Engineer: The target is ribosome-binding factor A from Spirochaetota, possibly one domain of it: MPQSNVNPRKLRLAEAILHIVQSAIIFEVEHKDIHKTTFINRVEISDDKKYAKIFVVPGSSDIAKIENEIDALNKISGFFRKKIASEVKVRVVPELKFVFDAGYIKAESVLKTLNNLNNEDNPQ

The starting design is a 69-residue minibinder: QPFPFGGAAAKKGRRFLEEIRDVVKADPLRRELYRRNFPSFIEYLRRYFGSPEEYEAFKRAFERILREA

Co-folded model of the target and the binder:
Amino acid sequence: MPQSNVNPRKLRLAEAILHIVQSAIIFEVEHKDIHKTTFINRVEISDDKKYAKIFVVPGSSDIAKIENEIDALNKISGFFRKKIASEVKVRVVPELKFVFDAGYIKAESVLKTLNNLNNEDNPQ
Amino acid sequence: QPFPFGGAAAKKGRRFLEEIRDVVKADPLRRELYRRNFPSFIEYLRRYFGSPEEYEAFKRAFERILREA
């Protein structure tokens, strides 16, 4: 577990951001490219607390739709930052960067590719 | 506005639960991710509901979906 030595205030901020963003996606965001079932897996906050990386497990398996969703989330980051400012007492609200949860997406793509090759051609 | 959804939160919550039910049945990874986050996440969502009764109904329905999927 990589957070055995994590600053408690940083951990609380990361958890708050996660909940604020996840709930806003469900109850407040209305955007054609952002799915209500999109899941926020974890938030990493930089040591200086200026930046927050938000790891997204997308609601779609279509790569183009995933990219569109991440782009949309980043474009409305100001909306999320305003909610954070109103709900969390911090001196400076971090800049937000939404990224794919690469472990999930990469593994699924590789498995799909391997499965397709196995189904279509068996001499491997 | 303090509750952008106001009195509509129960309706938005029900629609979310309808969608998530299908997702967690089809995707065991999503089910486990929601199960891990549920305890703290569900308490945070209390703020979106106008009455304790609506919140408790939503909470129980969510728990049931995660348990049974």
């Amino acid at each position: 577990m990589p957070q055995s030595n994590v600053n408690p205030r940083k951990l609380r901020l990361a958890e708050a951001i996660l909940h604020i963003v996840q709930s806003a996606i469900i109850f407040e965001v209305e955007h054609k490219d952002i799915h209500k079932t999109t899941f926020i897996n974890r938030v990493e906050i930089s040591d200086d607390k200026k930046y927050a990386k938000i790891f997204v497990v997308p609601g779609s398996s279509d790569i183009a739709k995933i990219e569109n969703e991440i782009d949309a989330l980043n474009k409305i980051s100001g909306f999320f930052r305003k909610k954070i400012a109103s709900e969390v007492k911090v001196r400076v609200v971090p800049e937000l960067k939404f990224v794919f949860d690469a472990g999930y997406i990469k593994a699924e793509s590789v498995l799909k590719t391997l499965n397709n090759l196995n189904n279509e051609d068996n001499p491997q | 506005q303090p509750f952008p959804f106001g009195g509509a939160a129960a309706k938005k919550g029900r629609r979310f639960l309808e969608e998530i039910r299908d997702v967690v049945k089809a995707d065991p990874l999503r089910r486990e991710l929601y199960r891990r986050n549920f305890p703290s996440f569900i308490e945070y969502l209390r703020r979106y509901f106008g009455s304790p009764e609506e919140y408790e109904a939503f909470k129980r329905a969510f728990e049931r979906i995660l348990r049974e999927a």

Where does it sit?

Analyst: Its first two helices lie against a target helix bearing His19, Ser23, Ile26 and Phe27, and reach across to the target's Lys36, Thr37, Phe39 and Tyr104. Every structure and change in binding here is computed, with nothing measured in a lab.

Engineer: Each step mutates the binder's best design so far, the incumbent. Is binding diminished with glycine in place of both Ala9 and Asp27?

Analyst: No, predicted binding is undiminished, and the incumbent stays. Position 9 only grazes the target's Phe27 either way. The loop residue Asp27 gives up a hydrogen bond to the target's Tyr104, perhaps offset by the binder's Leu29 making new contacts.

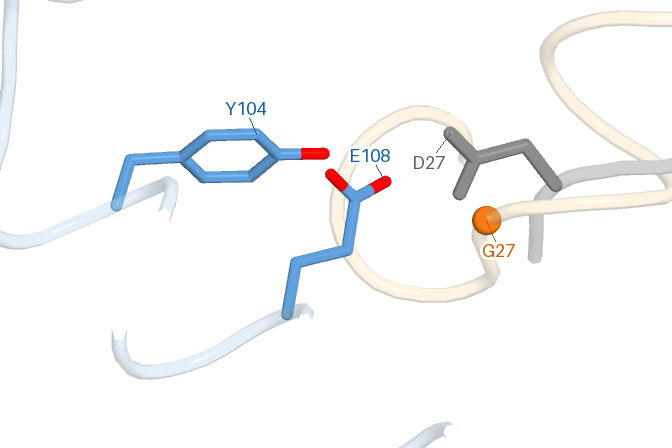
Glycine in place of Asp27 near the target's Tyr104 and Glu108, with the old side chain gray, the new orange and target residues blue. The close-ups each come from a single predicted structure, whose polar contacts are dashed; the description keeps to bonds found in a majority of the models.

Engineer: Would lysine in place of Arg30, aspartate in place of Glu43, histidine in place of Tyr44 and valine in place of Leu45 be preferred?

Analyst: Yes, this variant is predicted to bind better and becomes the incumbent. In helix 2, His44 hydrogen-bonds to the target's Ser23, where tyrosine bonded to Glu87. Val45 keeps the target's Phe27, which the binder's Phe58 now also touches. Lys30 retains a bond to the target's Pro58 backbone but loses the one to Thr37, and Asp43 makes no steady contact. No single mutation can be credited.

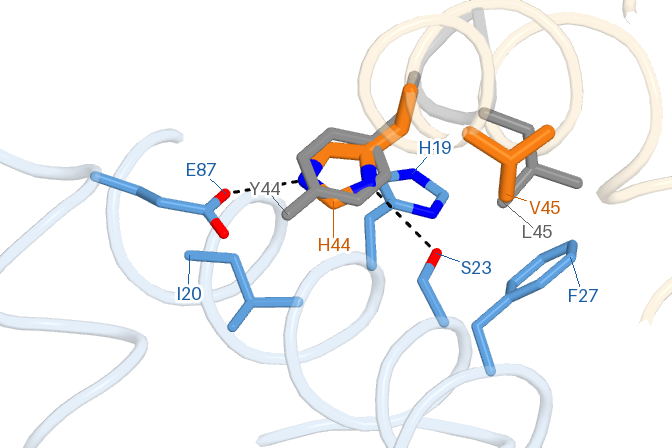
Histidine in place of Tyr44 and valine in place of Leu45, near the target's His19, Ser23, Phe27 and Glu87.

Engineer: Tell me whether valine in place of Phe16 improves affinity.

Analyst: No, predicted affinity drops sharply. This helix 1 position still touches the target's Ile26 and Lys36, so the contact partners don't explain it. Probably a small, branched side chain cannot fill the space the ring occupies.

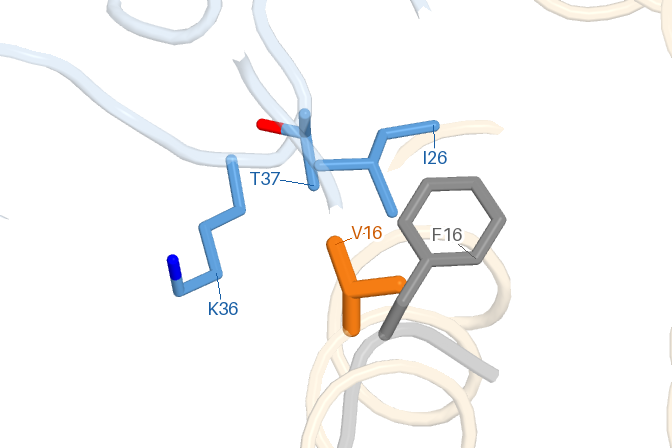
Valine in place of Phe16, beside the target's Ile26, Lys36 and Thr37.

Engineer: Does it hurt to put leucine in place of Phe16 and Phe58, aspartate in place of Glu19 and phenylalanine in place of Leu33?

Analyst: Yes, it badly hurts predicted binding, and no reliable arrangement emerges. In the incumbent, Leu33 fits against the target's Phe39, Val57 and Tyr104, where a ring might crowd. Losing Phe16 is also suspect, but the causes cannot be separated.

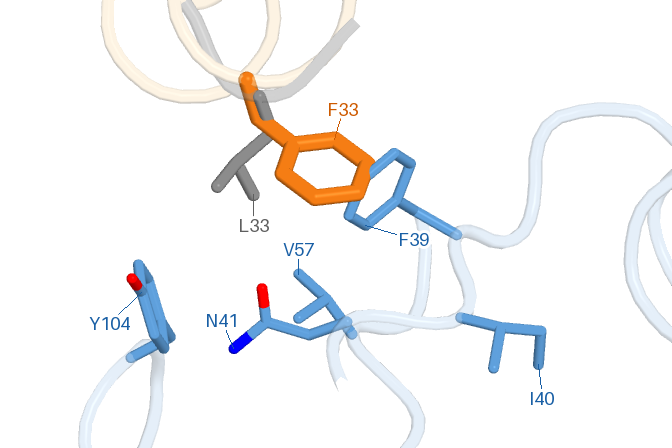
Phenylalanine in place of Leu33, laid onto the earlier pose near the target's Phe39, Val57 and Tyr104.

Engineer: Is binding diminished with leucine in place of Tyr34?

Analyst: No, it is predicted to hold, so the incumbent stays. Leucine keeps this helix 2 position against the target's Phe39 but cannot hydrogen-bond to the Thr37 backbone. That bond seems dispensable, perhaps because other binder residues close in on Phe39.

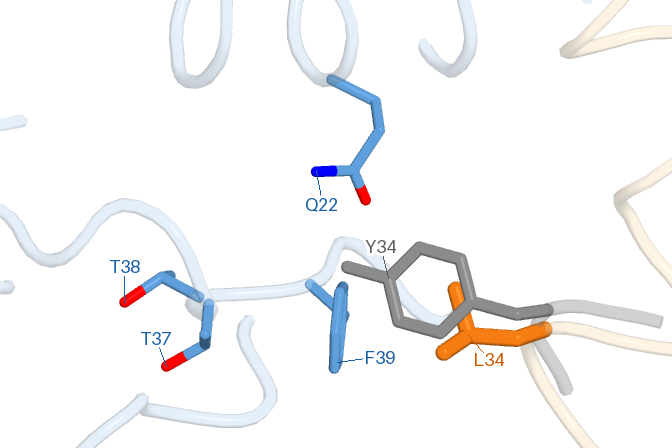
Leucine in place of Tyr34, near the target's Thr37 and Phe39.

Engineer: Would lysine in place of Val45, with serine in place of Phe58, be preferred?

Analyst: No, the incumbent is predicted to bind far better, and the variant finds no dependable placement. Both original residues, from helices 2 and 3, rest against the target's Phe27. Charged and polar replacements probably make a poor cradle for that ring.

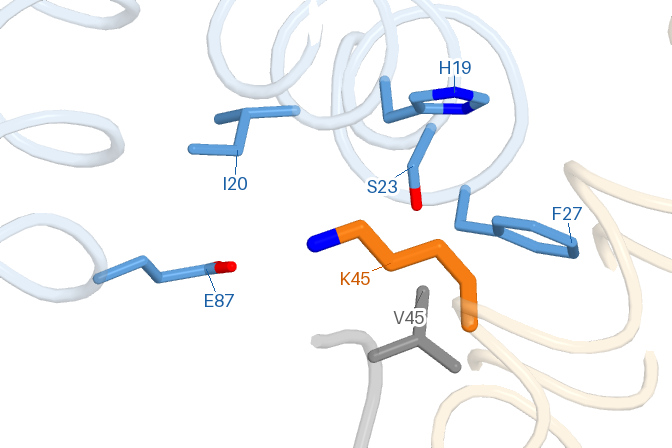
Lysine in place of Val45, with the target's Ser23 and Phe27.

Engineer: Does asparagine in place of the binder's Ile20 improve affinity?

Analyst: No, predicted affinity drops. Asparagine still touches the target's Thr37, but the binder's Tyr34 loses its bond there, and Phe16 and Phe58 also lose contacts. A hydrophobic residue here may help seat its neighbours.

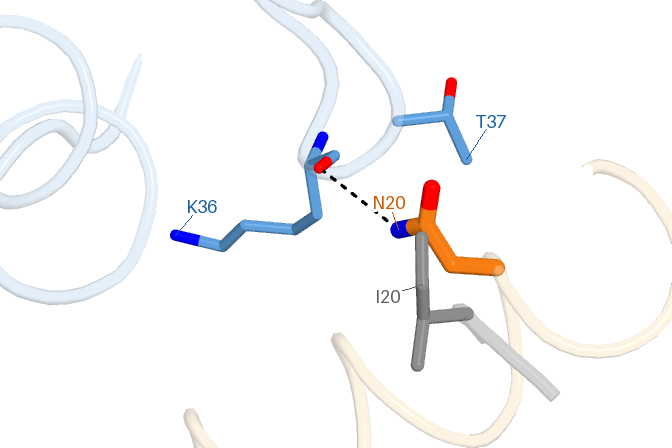
Asparagine in place of Ile20, beside the target's Lys36 and Thr37.

Engineer: Does arginine in place of Lys12, with proline in place of Phe16, hurt binding?

Analyst: Yes, severely, in the prediction. Lys12 lies against the target's Phe27 and forms a salt bridge with Glu30, whereas arginine holds no steady contact. Pro16 keeps only the target's Ile26 and may also distort helix 1.

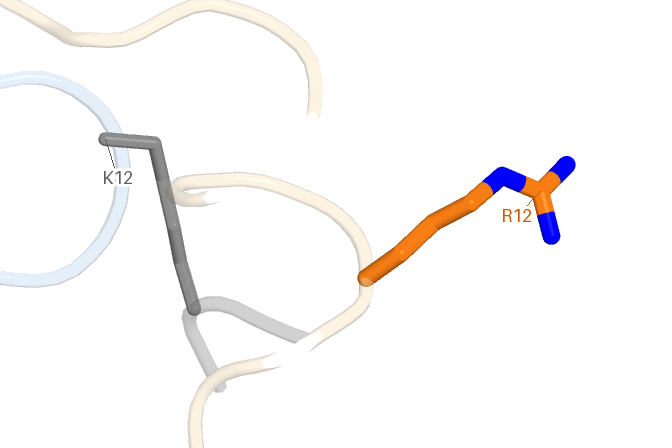
Arginine in place of Lys12, with the old binder laid onto the new pose and no target residue close enough to draw.

Engineer: Is binding diminished with phenylalanine in place of Ala9, arginine in place of Lys12, alanine in place of Phe41 and histidine in place of Tyr48?

Analyst: Yes, predicted binding is greatly diminished, and the binder shifts. Arg12 gains hydrogen bonds to the target's backbone, while Phe9 only brushes its Phe27. But Ala41 leaves the target's Gln22 and Ile26, and His48 leaves its Phe27 and Glu28. The lost packing plausibly outweighs the new bonds.

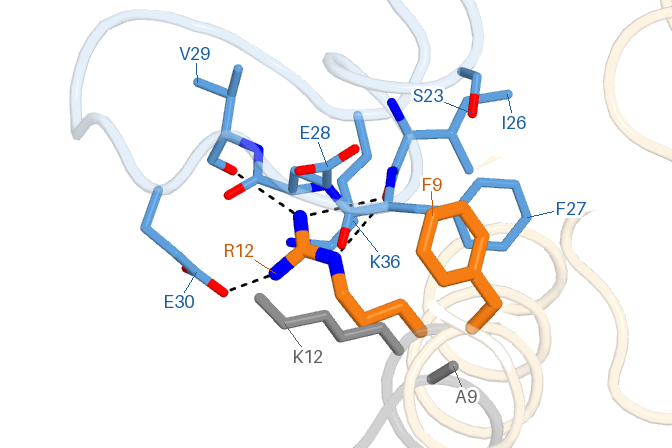
Arginine in place of Lys12 and phenylalanine in place of Ala9, near the target's Ile26, Phe27, Glu28 and Glu30.

Engineer: Would glycine in place of Ser40, with leucine in place of Phe41, be preferred?

Analyst: Yes, the pair is predicted to bind better and becomes the incumbent. In helix 2, Gly40 gives up a hydrogen bond to the target's His19, while Leu41 touches Gln22 and Ile26 just as phenylalanine does. The contacts don't explain the gain, though leucine may fit more easily.

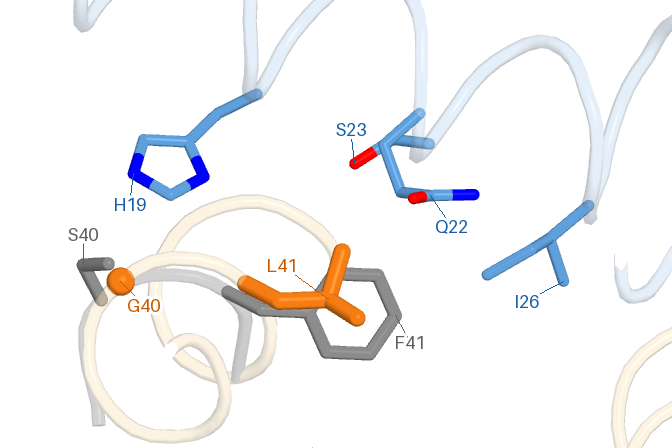
Leucine in place of Phe41 and glycine in place of Ser40, near the target's His19, Gln22 and Ile26.

Engineer: Tell me whether tryptophan in place of Tyr34 improves affinity.

Analyst: Yes, predicted affinity improves, and this becomes the incumbent. The bond to the target's Thr37 backbone goes, but the larger ring spans its Gln22, Ile26, Thr37 and Phe39. The binder's Asn37 also gains a bond to the target's Ile40 backbone. With leucine neutral here earlier, broad coverage seems to matter more than tyrosine's hydroxyl.

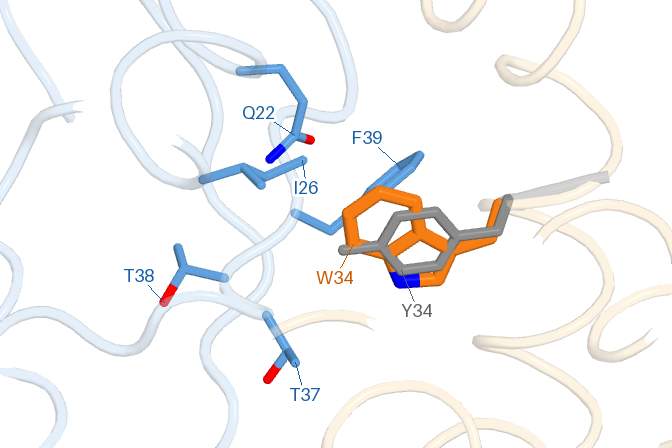
Tryptophan in place of Tyr34, among the target's Gln22, Ile26, Thr37 and Phe39.

Engineer: Does asparagine in place of Leu29 hurt binding?

Analyst: No, predicted binding is essentially unchanged, and the incumbent stays. Leucine, at the start of helix 2, rests on the target's Tyr104, which asparagine hardly reaches. That contact appears to contribute little.

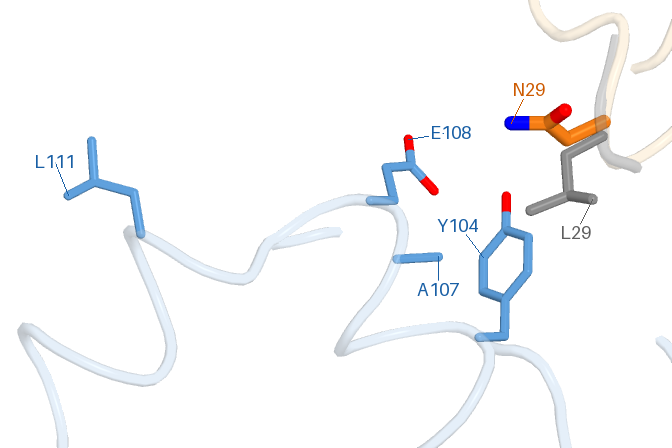
Asparagine in place of Leu29, near the target's Tyr104 and Glu108.

Engineer: Is binding diminished with proline in place of Glu19 and serine in place of Arg47?

Analyst: No, it is undiminished in the prediction, but the mutations are not kept. Pro19 settles against the target's Thr37, which glutamate only skims. Ser47 loses the salt bridge to the target's Glu87, so that pairing seems optional, unless proline compensates.

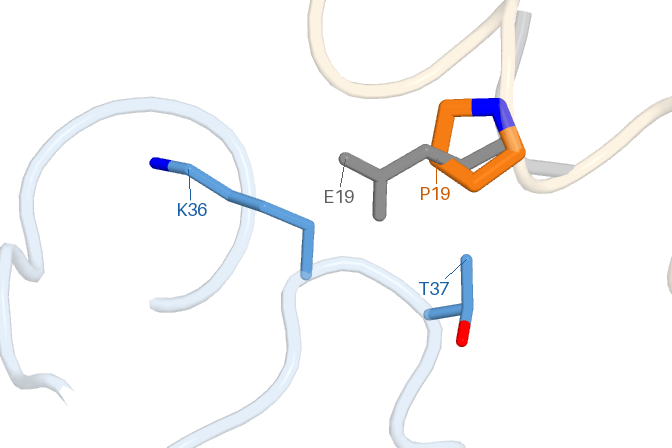
Proline in place of Glu19, beside the target's Lys36 and Thr37.

Engineer: Would glutamate in place of Arg15, isoleucine in place of Phe16 and threonine in place of both Lys30 and Trp34 be preferred?

Analyst: No, the incumbent is predicted to bind far better, and the variant cannot be placed with confidence. It removes both rings covering the target's Ile26 and Thr37, along with the side chains that meet its Lys36 and Pro58. The rings are likely suspects, though neither is isolated here.

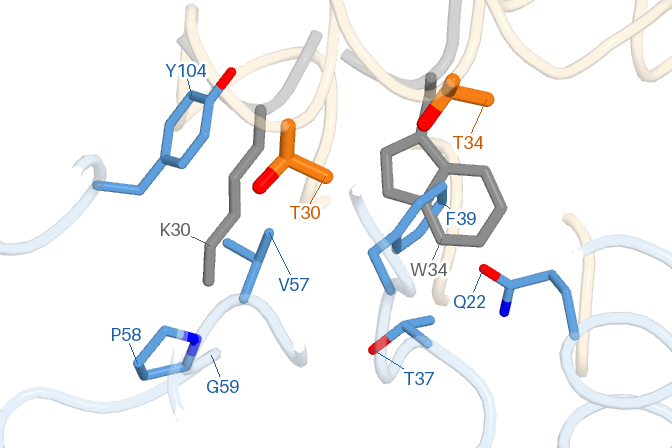
Threonine in place of Trp34 and Lys30, near the target's Gln22, Thr37, Phe39 and Pro58.

Engineer: Does isoleucine in place of Phe16, with phenylalanine in place of Tyr48, improve affinity?

Analyst: No, predicted affinity drops. Ile16 keeps the target's Ile26 and gains Phe27, but loses Lys36 and Thr37. Phe48, lacking a hydroxyl, drops the bond to the target's Glu28 and also leaves Ser23. Either could contribute, though the earlier valine result points toward position 16.

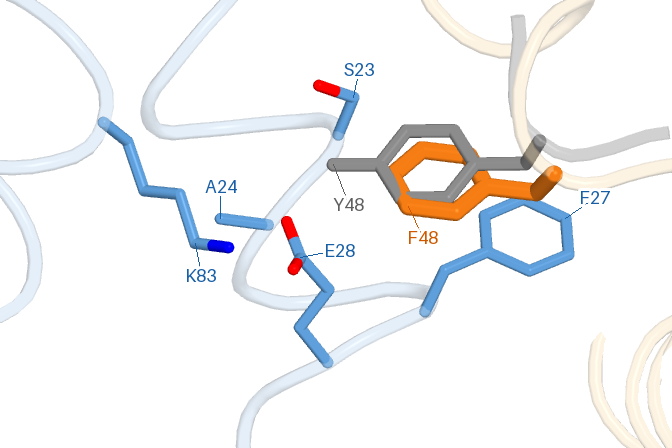
Phenylalanine in place of Tyr48, near the target's Ser23, Phe27 and Glu28.

Engineer: Does it hurt to put methionine in place of Lys12, aspartate in place of Glu19, isoleucine in place of Leu29 and tyrosine in place of Phe58?

Analyst: No, predicted binding is essentially unchanged, so the incumbent stays. Met12 trades a bond to the target's Phe27 backbone for packing along Phe27 through Glu30. Ile29 touches more of the target's Tyr104 helix, Tyr58 keeps a ring against Phe27, and Asp19 remains marginal. Extra contacts evidently need not bring a gain.

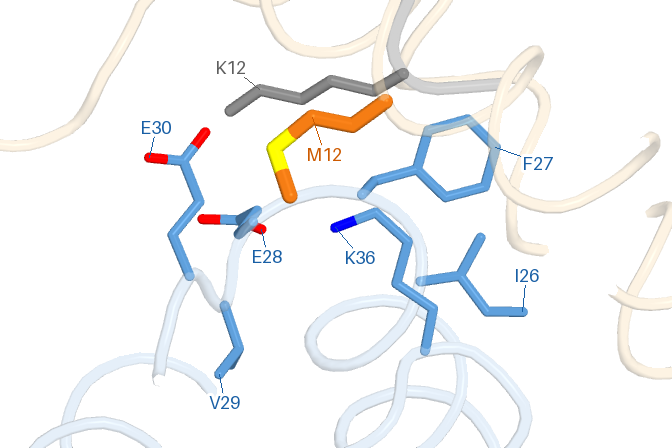
Methionine in place of Lys12, along the target's Phe27, Glu28, Val29 and Glu30.

Engineer: Is binding diminished with threonine in place of Lys12 and alanine in place of Tyr48?

Analyst: No, predicted binding is undiminished, and the incumbent stays. Both smaller residues still touch the target's Phe27, although the hydrogen bonds to its backbone and to Glu28 disappear. Those bonds appear expendable, which strengthens the suspicion that position 16 causes the loss seen with Phe48.

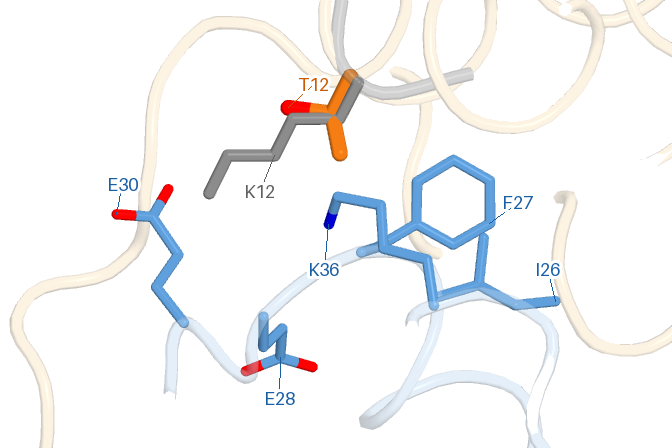
Threonine in place of Lys12, near the target's Ile26, Phe27 and Glu30.

Engineer: Which design comes out best?

Analyst: The one carrying Lys30, Trp34, Gly40, Leu41, Asp43, His44 and Val45. It is predicted to bind far better than the start, with a confidently modelled interface: QPFPFGGAAAKKGRRFLEEIRDVVKADPLKRELWRRNFPGLIDHVRRYFGSPEEYEAFKRAFERILREA

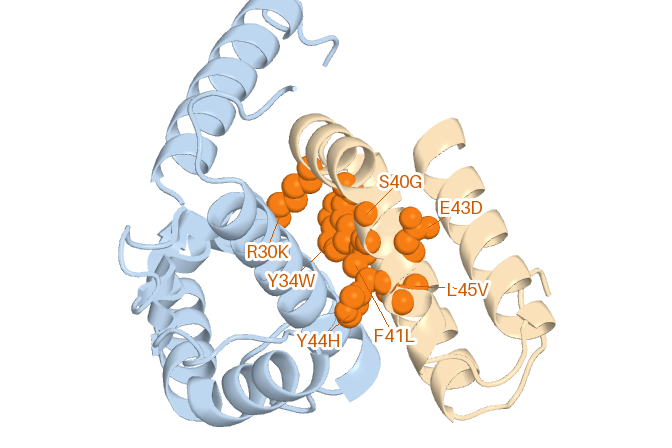
The final complex, target pale blue and binder pale orange, with side chains that differ from the start as orange spheres.

Engineer: So what does this target want from a binder?

Analyst: The predictions favor hydrophobic coverage of the target's Ile26, Phe27, Thr37 and Phe39. On the binder, that means phenylalanine at 16, whose every replacement comes with a loss, tryptophan at 34 and isoleucine at 20. Around the target's Phe27, they favor a nonpolar residue at binder position 45 and an aromatic one at 58. The binder's Leu41 and His44 suit the helix face around the target's Gln22 and Ser23, although each arrives with other mutations.

Binder positions 12, 19, 29, 47 and 48 appear more tolerant, and several hydrogen bonds and a salt bridge can go with little predicted cost. The predictions argue against shrinking Phe16, putting asparagine at 20, or making 45 and 58 polar together.